User: The target is a sigma factor-like helix-turn-helix DNA-binding protein from an uncultured Clostridium species, possibly just one domain of it.

Target sequence: MSKSGLSYTSGFMIGSMSNRKKIEESLYFSGVDKLDLLLDIDLLLMEAKLTERQKEVVALYFFNQCTQEEVSEVLRISQQAVLDHIKKTKTKIQKVIDVWRGKDEQYNR

Starting nanobody: QVQLQESGGGLVQAGGSLRLSCAASGHTLALYAYGWFRQAPGKEREFVGAIVWRNGRTSYADSVKDRFTISRDNAKNTVYLEMNNLKPEDTAVYYCAARLFEGYKLGSPEYYDYWGQGTQVTVSS

Computed backbone of the complex, before any changes:
Amino acid sequence: MSKSGLSYTSGFMIGSMSNRKKIEESLYFSGVDKLDLLLDIDLLLMEAKLTERQKEVVALYFFNQCTQEEVSEVLRISQQAVLDHIKKTKTKIQKVIDVWRGKDEQYNR
Amino acid sequence: QVQLQESGGGLVQAGGSLRLSCAASGHTLALYAYGWFRQAPGKEREFVGAIVWRNGRTSYADSVKDRFTISRDNAKNTVYLEMNNLKPEDTAVYYCAARLFEGYKLGSPEYYDYWGQGTQVTVSS
């Protein structure tokens, strides 16, 4: 984990995923180091062990801000299946966050 | 799933130029970031550079950043590696790779899900 001792909530990280393009743009224009946050999002998604379909939903729904209907059209699956993938993805993210918070509470701030 | 096919490798004199191509096929190709890696005999696979398809953002290893350029062709689903001012130390098998998450850490090969079979580049002095 490349995190510098920050304590994350699942809501913060999901929100940061949805705001990822703006975070990236601030690095480009200002050179400001939101780099640790971007790296932690990357690590979180790798640790969540998402299925290939869940990764596609993350890219479309969270990163590109597509609606559930737009995701269903692109992936050619039902809107209910899109919703199910989003829910399972959030659950997997929460589990990783719970592990990270347990470690931070024990040793590091 | 993504399939990747490299082409354009070969023998070139030091100081010369070469352009590698990586043709991608499969589903949702625009969601991927595409990386170039290389491996010389007896050495570990080394990051060369990457491009994020959706916005064109590129990243390069320091050893190549002033000599190599990565670009894309939307109509052909192809990524290019333009290599200029080639040196003997650029001799390697060059691999194209793809990952779904464009993450900020584009240089780590463990994050790439799909790999081509490689193309040999040999730079003679």
């Amino acid at each position: 984990m490349s995190k510098s001792g920050l304590s994350y909530t699942s809501g913060f990280m999901i929100g940061s995923m949805s705001n990822r393009k703006k975070i990236e743009e601030s690095l480009y224009f200002s050179g400001v180091d939101k780099l640790d946050l971007l790296l932690d999002i990357d690590l979180l998604l790798m640790e969540a062990k998402l299925t290939e379909r869940q990764k596609e939903v993350v890219a479309l729904y969270f990163f590109n801000q597509c609606t559930q209907e737009e995701v269903s059209e692109v992936l050619r699956i039902s809107q209910q299946a899109v919703l199910d993938h989003i829910k399972k993805t959030k659950t997997k993210i929460q589990k990783v966050i719970d592990v990270w918070r347990g470690k931070d509470e024990q040793y590091n701030r | 799933q993504v399939q990747l096919q490299e082409s354009g490798g070969g023998l070139v004199q030091a100081g010369g130029s070469l352009r590698l191509s990586c043709a991608a096929s499969g589903h949702t190709l625009a969601l991927y970031a595409y990386g170039w890696f290389r491996q010389a005999p007896g050495k570990e696979r080394e990051f060369v550079g990457a491009i994020v398809w959706r916005n064109g953002r590129t990243s390069y290893a320091d050893s190549v950043k002033d000599r190599f350029t990565i670009s894309r062709d939307n109509a052909k689903n192809t990524v290019y590696l333009e290599m200029n001012n080639l040196k003997p130390e650029d001799t390697a098998v060059y691999y194209c790779a793809a990952r779904l998450f464009e993450g900020y850490k584009l240089g780590s090969p463990e994050y790439y899900d799909y790999w081509g079979q490689g193309t040999q580049v040999t730079v003679s002095s």

Where is the binding site?

Advisor: It is mostly helical, combining hydrophobic target residues such as L35, L38, L45, V58 and F63 with charged ones such as R20, D42, K55 and E56. Numbering runs sequentially along each chain, with no antibody scheme. Every structure and effect on binding here comes from prediction, so each is a plausible guess rather than a measurement. Changes are always in the nanobody, and each trial is compared with the parent, the best design so far.

User: What does F101Q+G103A do in CDR3?

Advisor: It ranks worse. Neither the starting design nor this variant has a reliable pose, so contacts cannot explain the drop.

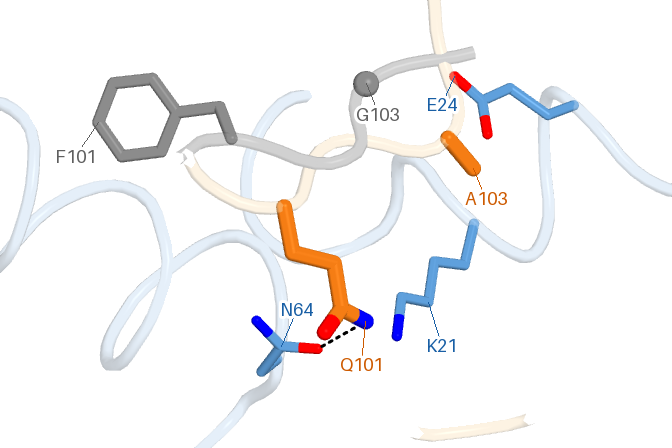
F101Q+G103A near target K21, E24 and N64, with the old binder laid onto the new pose; old side chains are gray, new ones orange and target residues blue. The close-ups each come from a single predicted structure, whose polar contacts are dashed; the description keeps to bonds found in a majority of the models.

User: And F101L+Y111L, also in CDR3?

Advisor: This scores below the parent. Two aromatic rings give way to leucines, but the placement stays uncertain and neither change can be singled out.

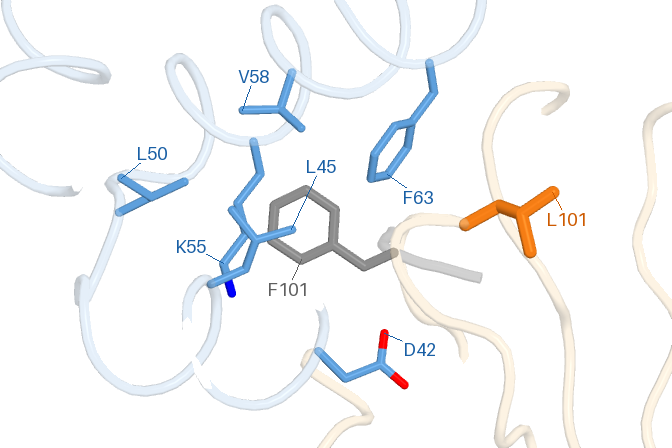
F101L with target D42, L45, L50, K55, V58 and F63.

User: What about L100D+Y104L in the same loop?

Advisor: The pair is expected to hurt. It swaps a hydrophobic side chain for a charge and removes a ring, with no dependable pose to show which matters.

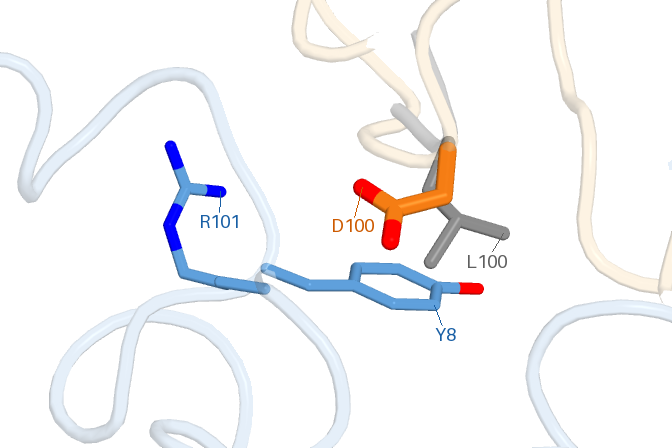
L100D near target Y8 and R101, with the old binder laid onto the new pose.

User: How does K105Y in CDR3 fare?

Advisor: It ranks about level, so the parent stays. The lysine has no reliable placement, while the tyrosine rests against target L39. That hydrophobic contact brings no evident gain.

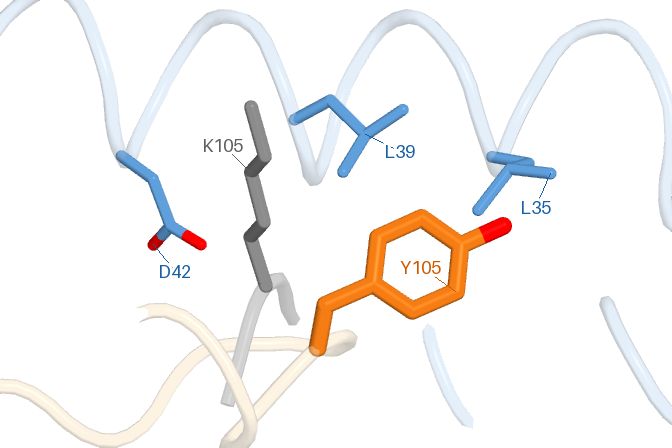
K105Y with target L35, L39 and D42.

User: What about L31G+Y114V, in CDR1 and CDR3?

Advisor: It is inferior by the score. Both side chains shrink, and the pose remains too uncertain to suggest a cause.

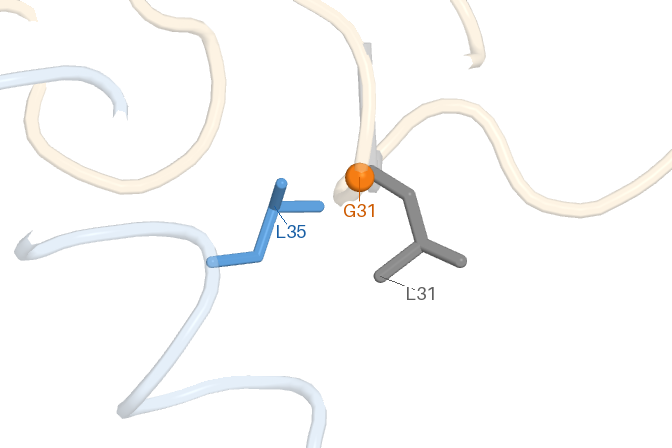
L31G near target L35, with the old binder laid onto the new pose.

User: And L31G+R54Y, in CDR1 and CDR2?

Advisor: This also ranks worse, without a settled pose. Both pairs containing L31G fall behind, but the glycine is never tested alone.

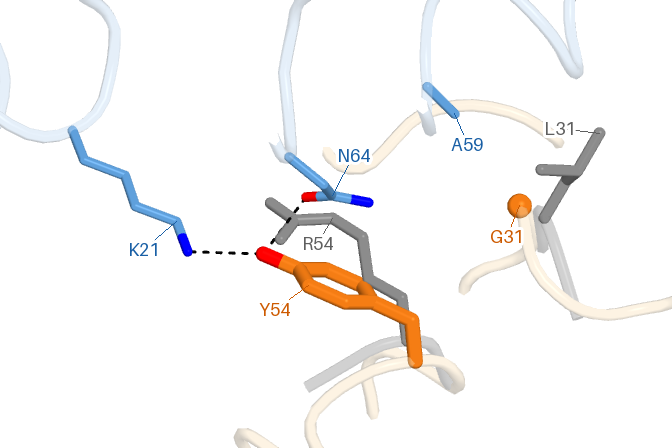
L31G+R54Y near target K21, A59 and N64, with the old binder laid onto the new pose.

User: What does K105N do?

Advisor: It is predicted to stabilize the complex and becomes the parent. The pose is now defined, with the backbone of binder N105 hydrogen-bonding to target D42. Since the bond comes from the backbone, asparagine may help by favoring a suitable loop shape.

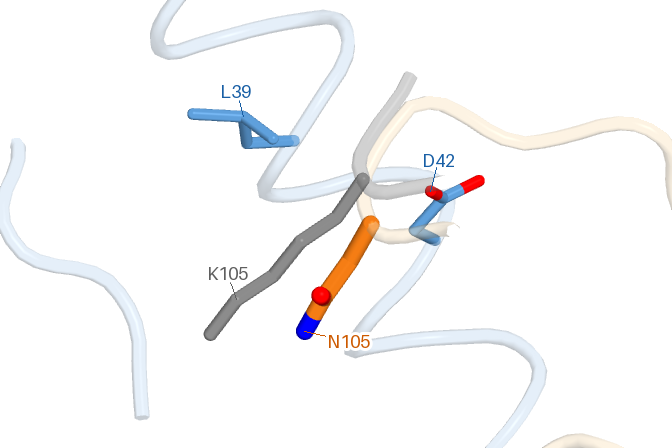
K105N with target L39 and D42.

User: What happens with E102P in CDR3?

Advisor: It scores far below the new parent. Binder E102 forms a salt bridge with target R20, which proline cannot do, and the variant has no reliable pose. This parent may depend on that charge pair or on a backbone shape that proline disturbs.

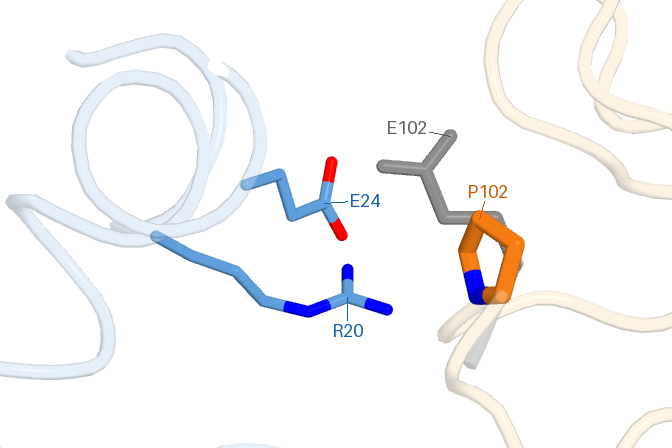
E102P with target R20 and E24.

User: And Y104R?

Advisor: It is expected to hurt badly. Binder Y104 lies against target E24, L35 and L38, and its backbone hydrogen-bonds to D42. With arginine the pose becomes uncertain. Despite the nearby acids, the leucines probably make this a poor place for a charge.

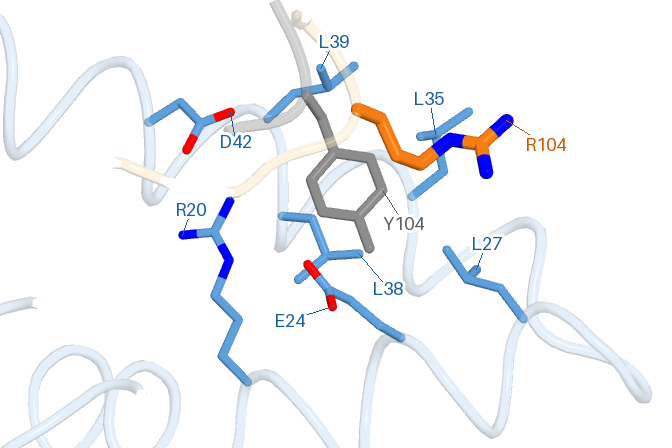
Y104R with target R20, E24, L27, L35, L38, L39 and D42.

User: What about the two together, E102P+Y104R?

Advisor: The combination ranks far worse too. It gives up both the salt bridge to target R20 and the tyrosine's packing, and no clear pose emerges. Neither change rescues the other.

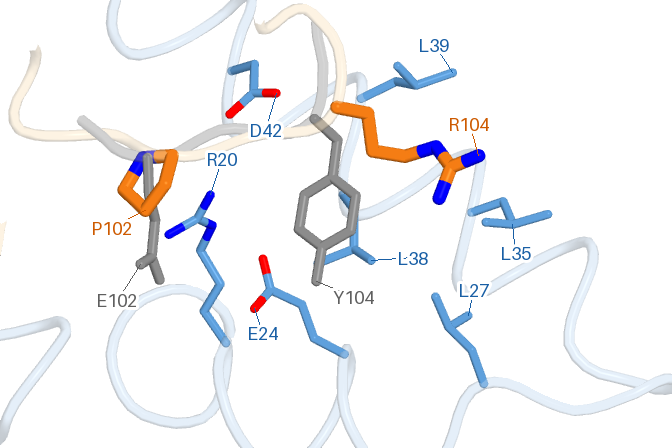
E102P+Y104R with target R20, E24, L27, L35, L38, L39 and D42.

User: How about Y32I in CDR1?

Advisor: It is predicted to destabilize the complex strongly. Binder Y32 only grazes target E52 and E56, yet isoleucine leaves the pose unresolved. Such light contacts do not explain the loss; perhaps the ring supports the binder's own loops.

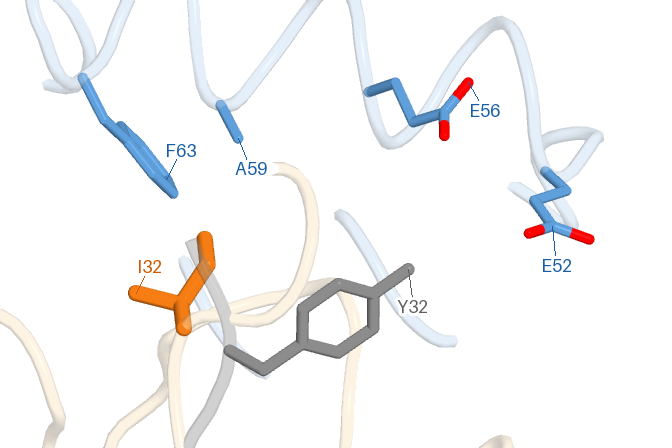
Y32I near target E52, E56, A59 and F63, with the variant laid onto the earlier pose.

User: And F101Y?

Advisor: It is far inferior by the score. Binder F101 sits among target L45, K55, V58 and F63, and tyrosine finds no dependable placement. The added hydroxyl probably lacks room or a hydrogen-bond partner in this largely hydrophobic pocket.

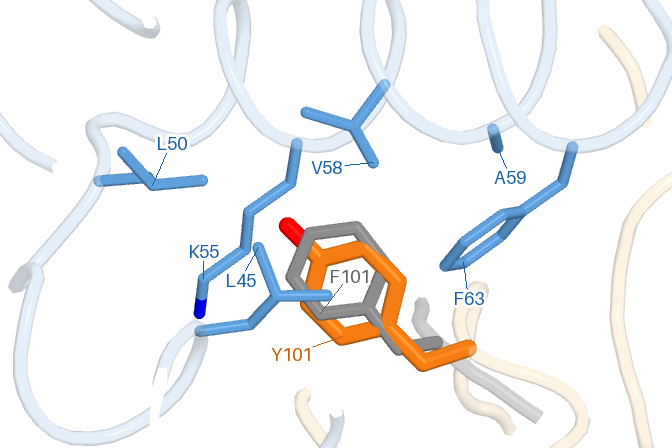
F101Y with target L45, L50, K55, V58, A59 and F63.

User: What does L31I+E102P do?

Advisor: It scores above the parent and replaces it. Binder L31 touches target L60, whereas I31 has no consistent contact. P102 trades the salt bridge for packing against target R20 and F63. Elsewhere, binder A30 now meets target L60, H27 reaches L75, and the Q1 backbone hydrogen-bonds to E56. The backbone bonds from binder Y104 and N105 to target D42 disappear.

E102P alone ranks far worse, so its effect depends on L31I, possibly through a repositioned CDR1. L31I is not tested alone, so the gain belongs to the pair.

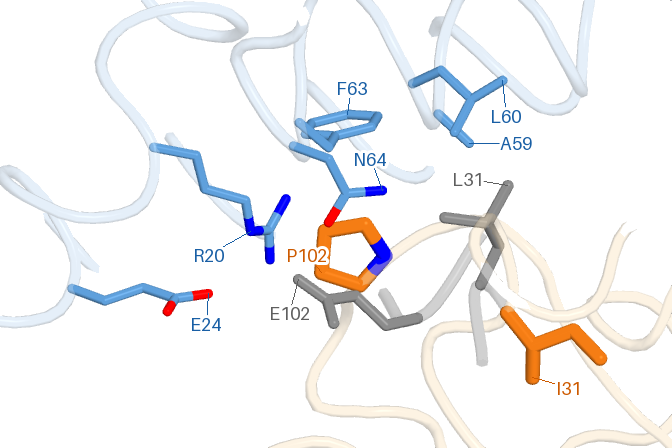
L31I+E102P with target R20, E24, A59, L60, F63 and N64.

User: What about L100G in CDR3?

Advisor: It ranks far worse. Binder L100 lies against target K55 and E56, presumably along their nonpolar stems. Glycine removes that surface and may loosen the loop, and the pose is no longer trustworthy.

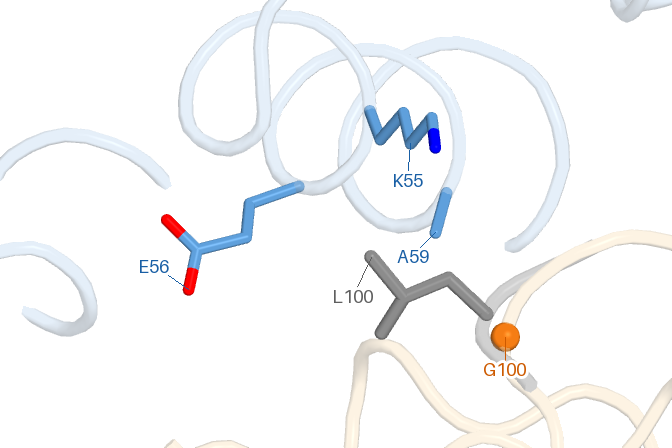
L100G with target K55, E56 and A59.

User: And Y34V+Y104V, in CDR1 and CDR3?

Advisor: This is far superior by the score and becomes the parent. Binder position 34 has no consistent target contact before or after. Y104 packs against target L27, L35 and L38, while V104 meets L35, L38 and L39 and restores the backbone hydrogen bond to D42. The backbone of binder L29 also gains a bond to target N64.

A compact hydrophobic side chain may let the loop sit closer to D42. Still, Y34V could contribute indirectly, and neither change is isolated.

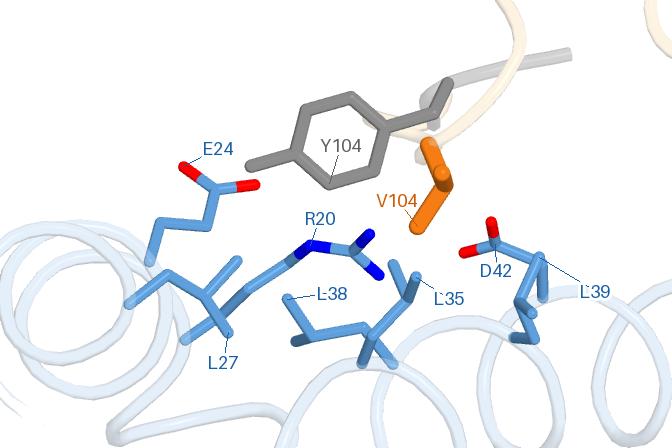
Y104V with target R20, E24, L27, L35, L38, L39 and D42.

User: What does L100P do?

Advisor: It is expected to hurt greatly. The binder moves, and position 100 leaves target K55 and E56 for target W100 and R101. Proline, like glycine, probably cannot supply leucine's reach and backbone shape.

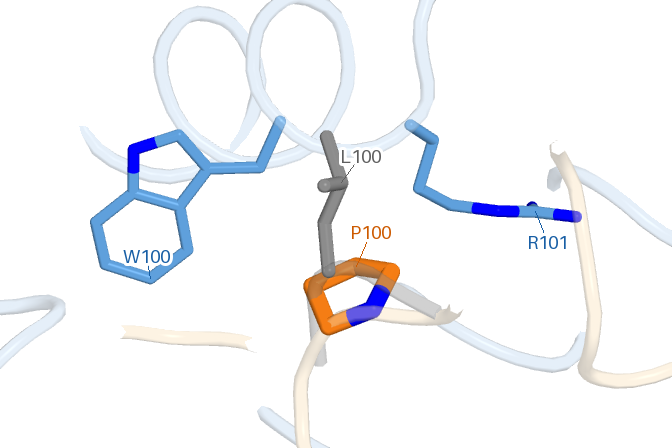
L100P near target W100 and R101, with the old binder laid onto the new pose.

User: How about R54K in CDR2?

Advisor: The score is essentially unchanged, and the parent stays. Binder R54 hydrogen-bonds to target N64, whereas lysine only brushes it, and the bond from the binder's L29 backbone to N64 goes too. These bonds appear to be dispensable.

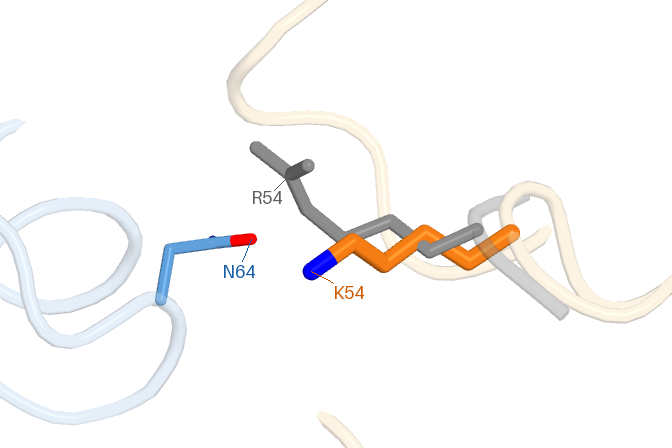
R54K with target N64.

User: And P102V?

Advisor: It scores far below the parent. Valine touches the same target residues as proline, R20 and F63, so the contacts do not explain it. In this parent, proline's ring may hold CDR3 in a useful shape.

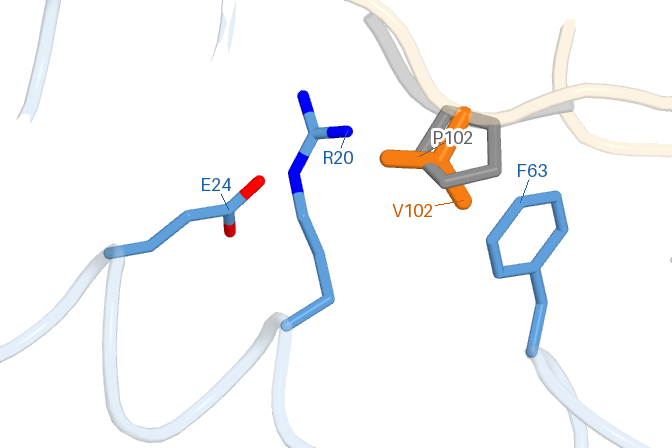
P102V with target R20, E24 and F63.

User: What about P102L+E110L, both in CDR3?

Advisor: The pair is predicted to destabilize the complex markedly. In the parent, P102 packs against target R20 and F63, and E110 against M46; with the leucines, the pose is uncertain. Losing proline is a plausible cause given P102V, but E110L may share responsibility.

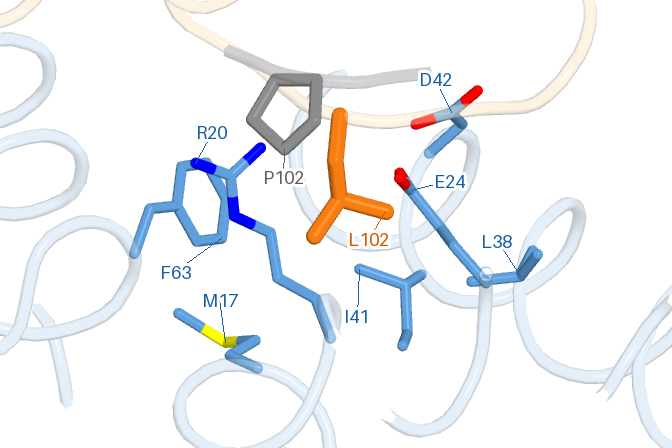
P102L with target M17, R20, E24, L38, I41, D42 and F63.

User: Which design is best overall?

Advisor: The one carrying L31I+Y34V+E102P+Y104V+K105N. It ranks far better than the start, and its predicted interface is well defined.

Final nanobody: QVQLQESGGGLVQAGGSLRLSCAASGHTLAIYAVGWFRQAPGKEREFVGAIVWRNGRTSYADSVKDRFTISRDNAKNTVYLEMNNLKPEDTAVYYCAARLFPGVNLGSPEYYDYWGQGTQVTVSS

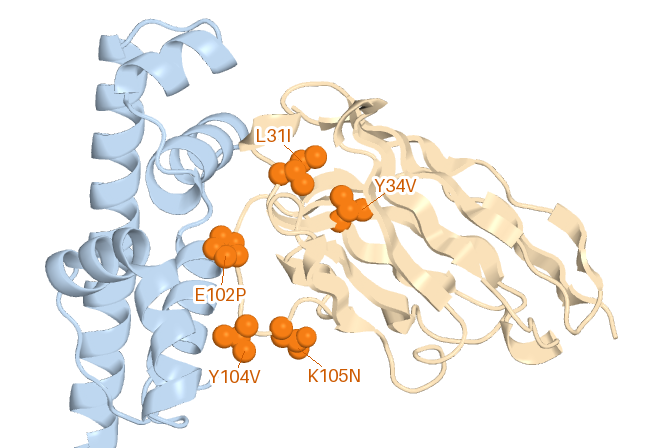
The whole final complex, with the target pale blue, the binder pale orange and side chains that differ from the start as orange spheres.

User: So what does this target want from a binder?

Advisor: The predictions favor a hydrophobic stretch of CDR3 laid across the helices. Binder F101 fills the pocket of target L45, L50, K55, V58, A59 and F63, with L100 beside it on K55 and E56. Proline suits position 102, against target R20 and F63, when I31 is present. Valine at 104, introduced along with V34, meets target L35, L38 and L39 while its backbone bonds to D42. Asparagine is favored over lysine at 105, although it ends with no steady contact.

Around this core, binder E110 and Y111 cover target M46, D113 forms a salt bridge with K55, and Y114 hydrogen-bonds to E52. Binder Q1 and H27 bond to target E56, and A30 packs against L60. These contacts are not tested individually, while position 54, near target N64, accepts either arginine or lysine.

The predictions argue against glycine or proline at binder position 100, tyrosine at 101, arginine at 104 and isoleucine at 32. They also disfavor introducing P102 by itself, or replacing it once the interface has formed around it.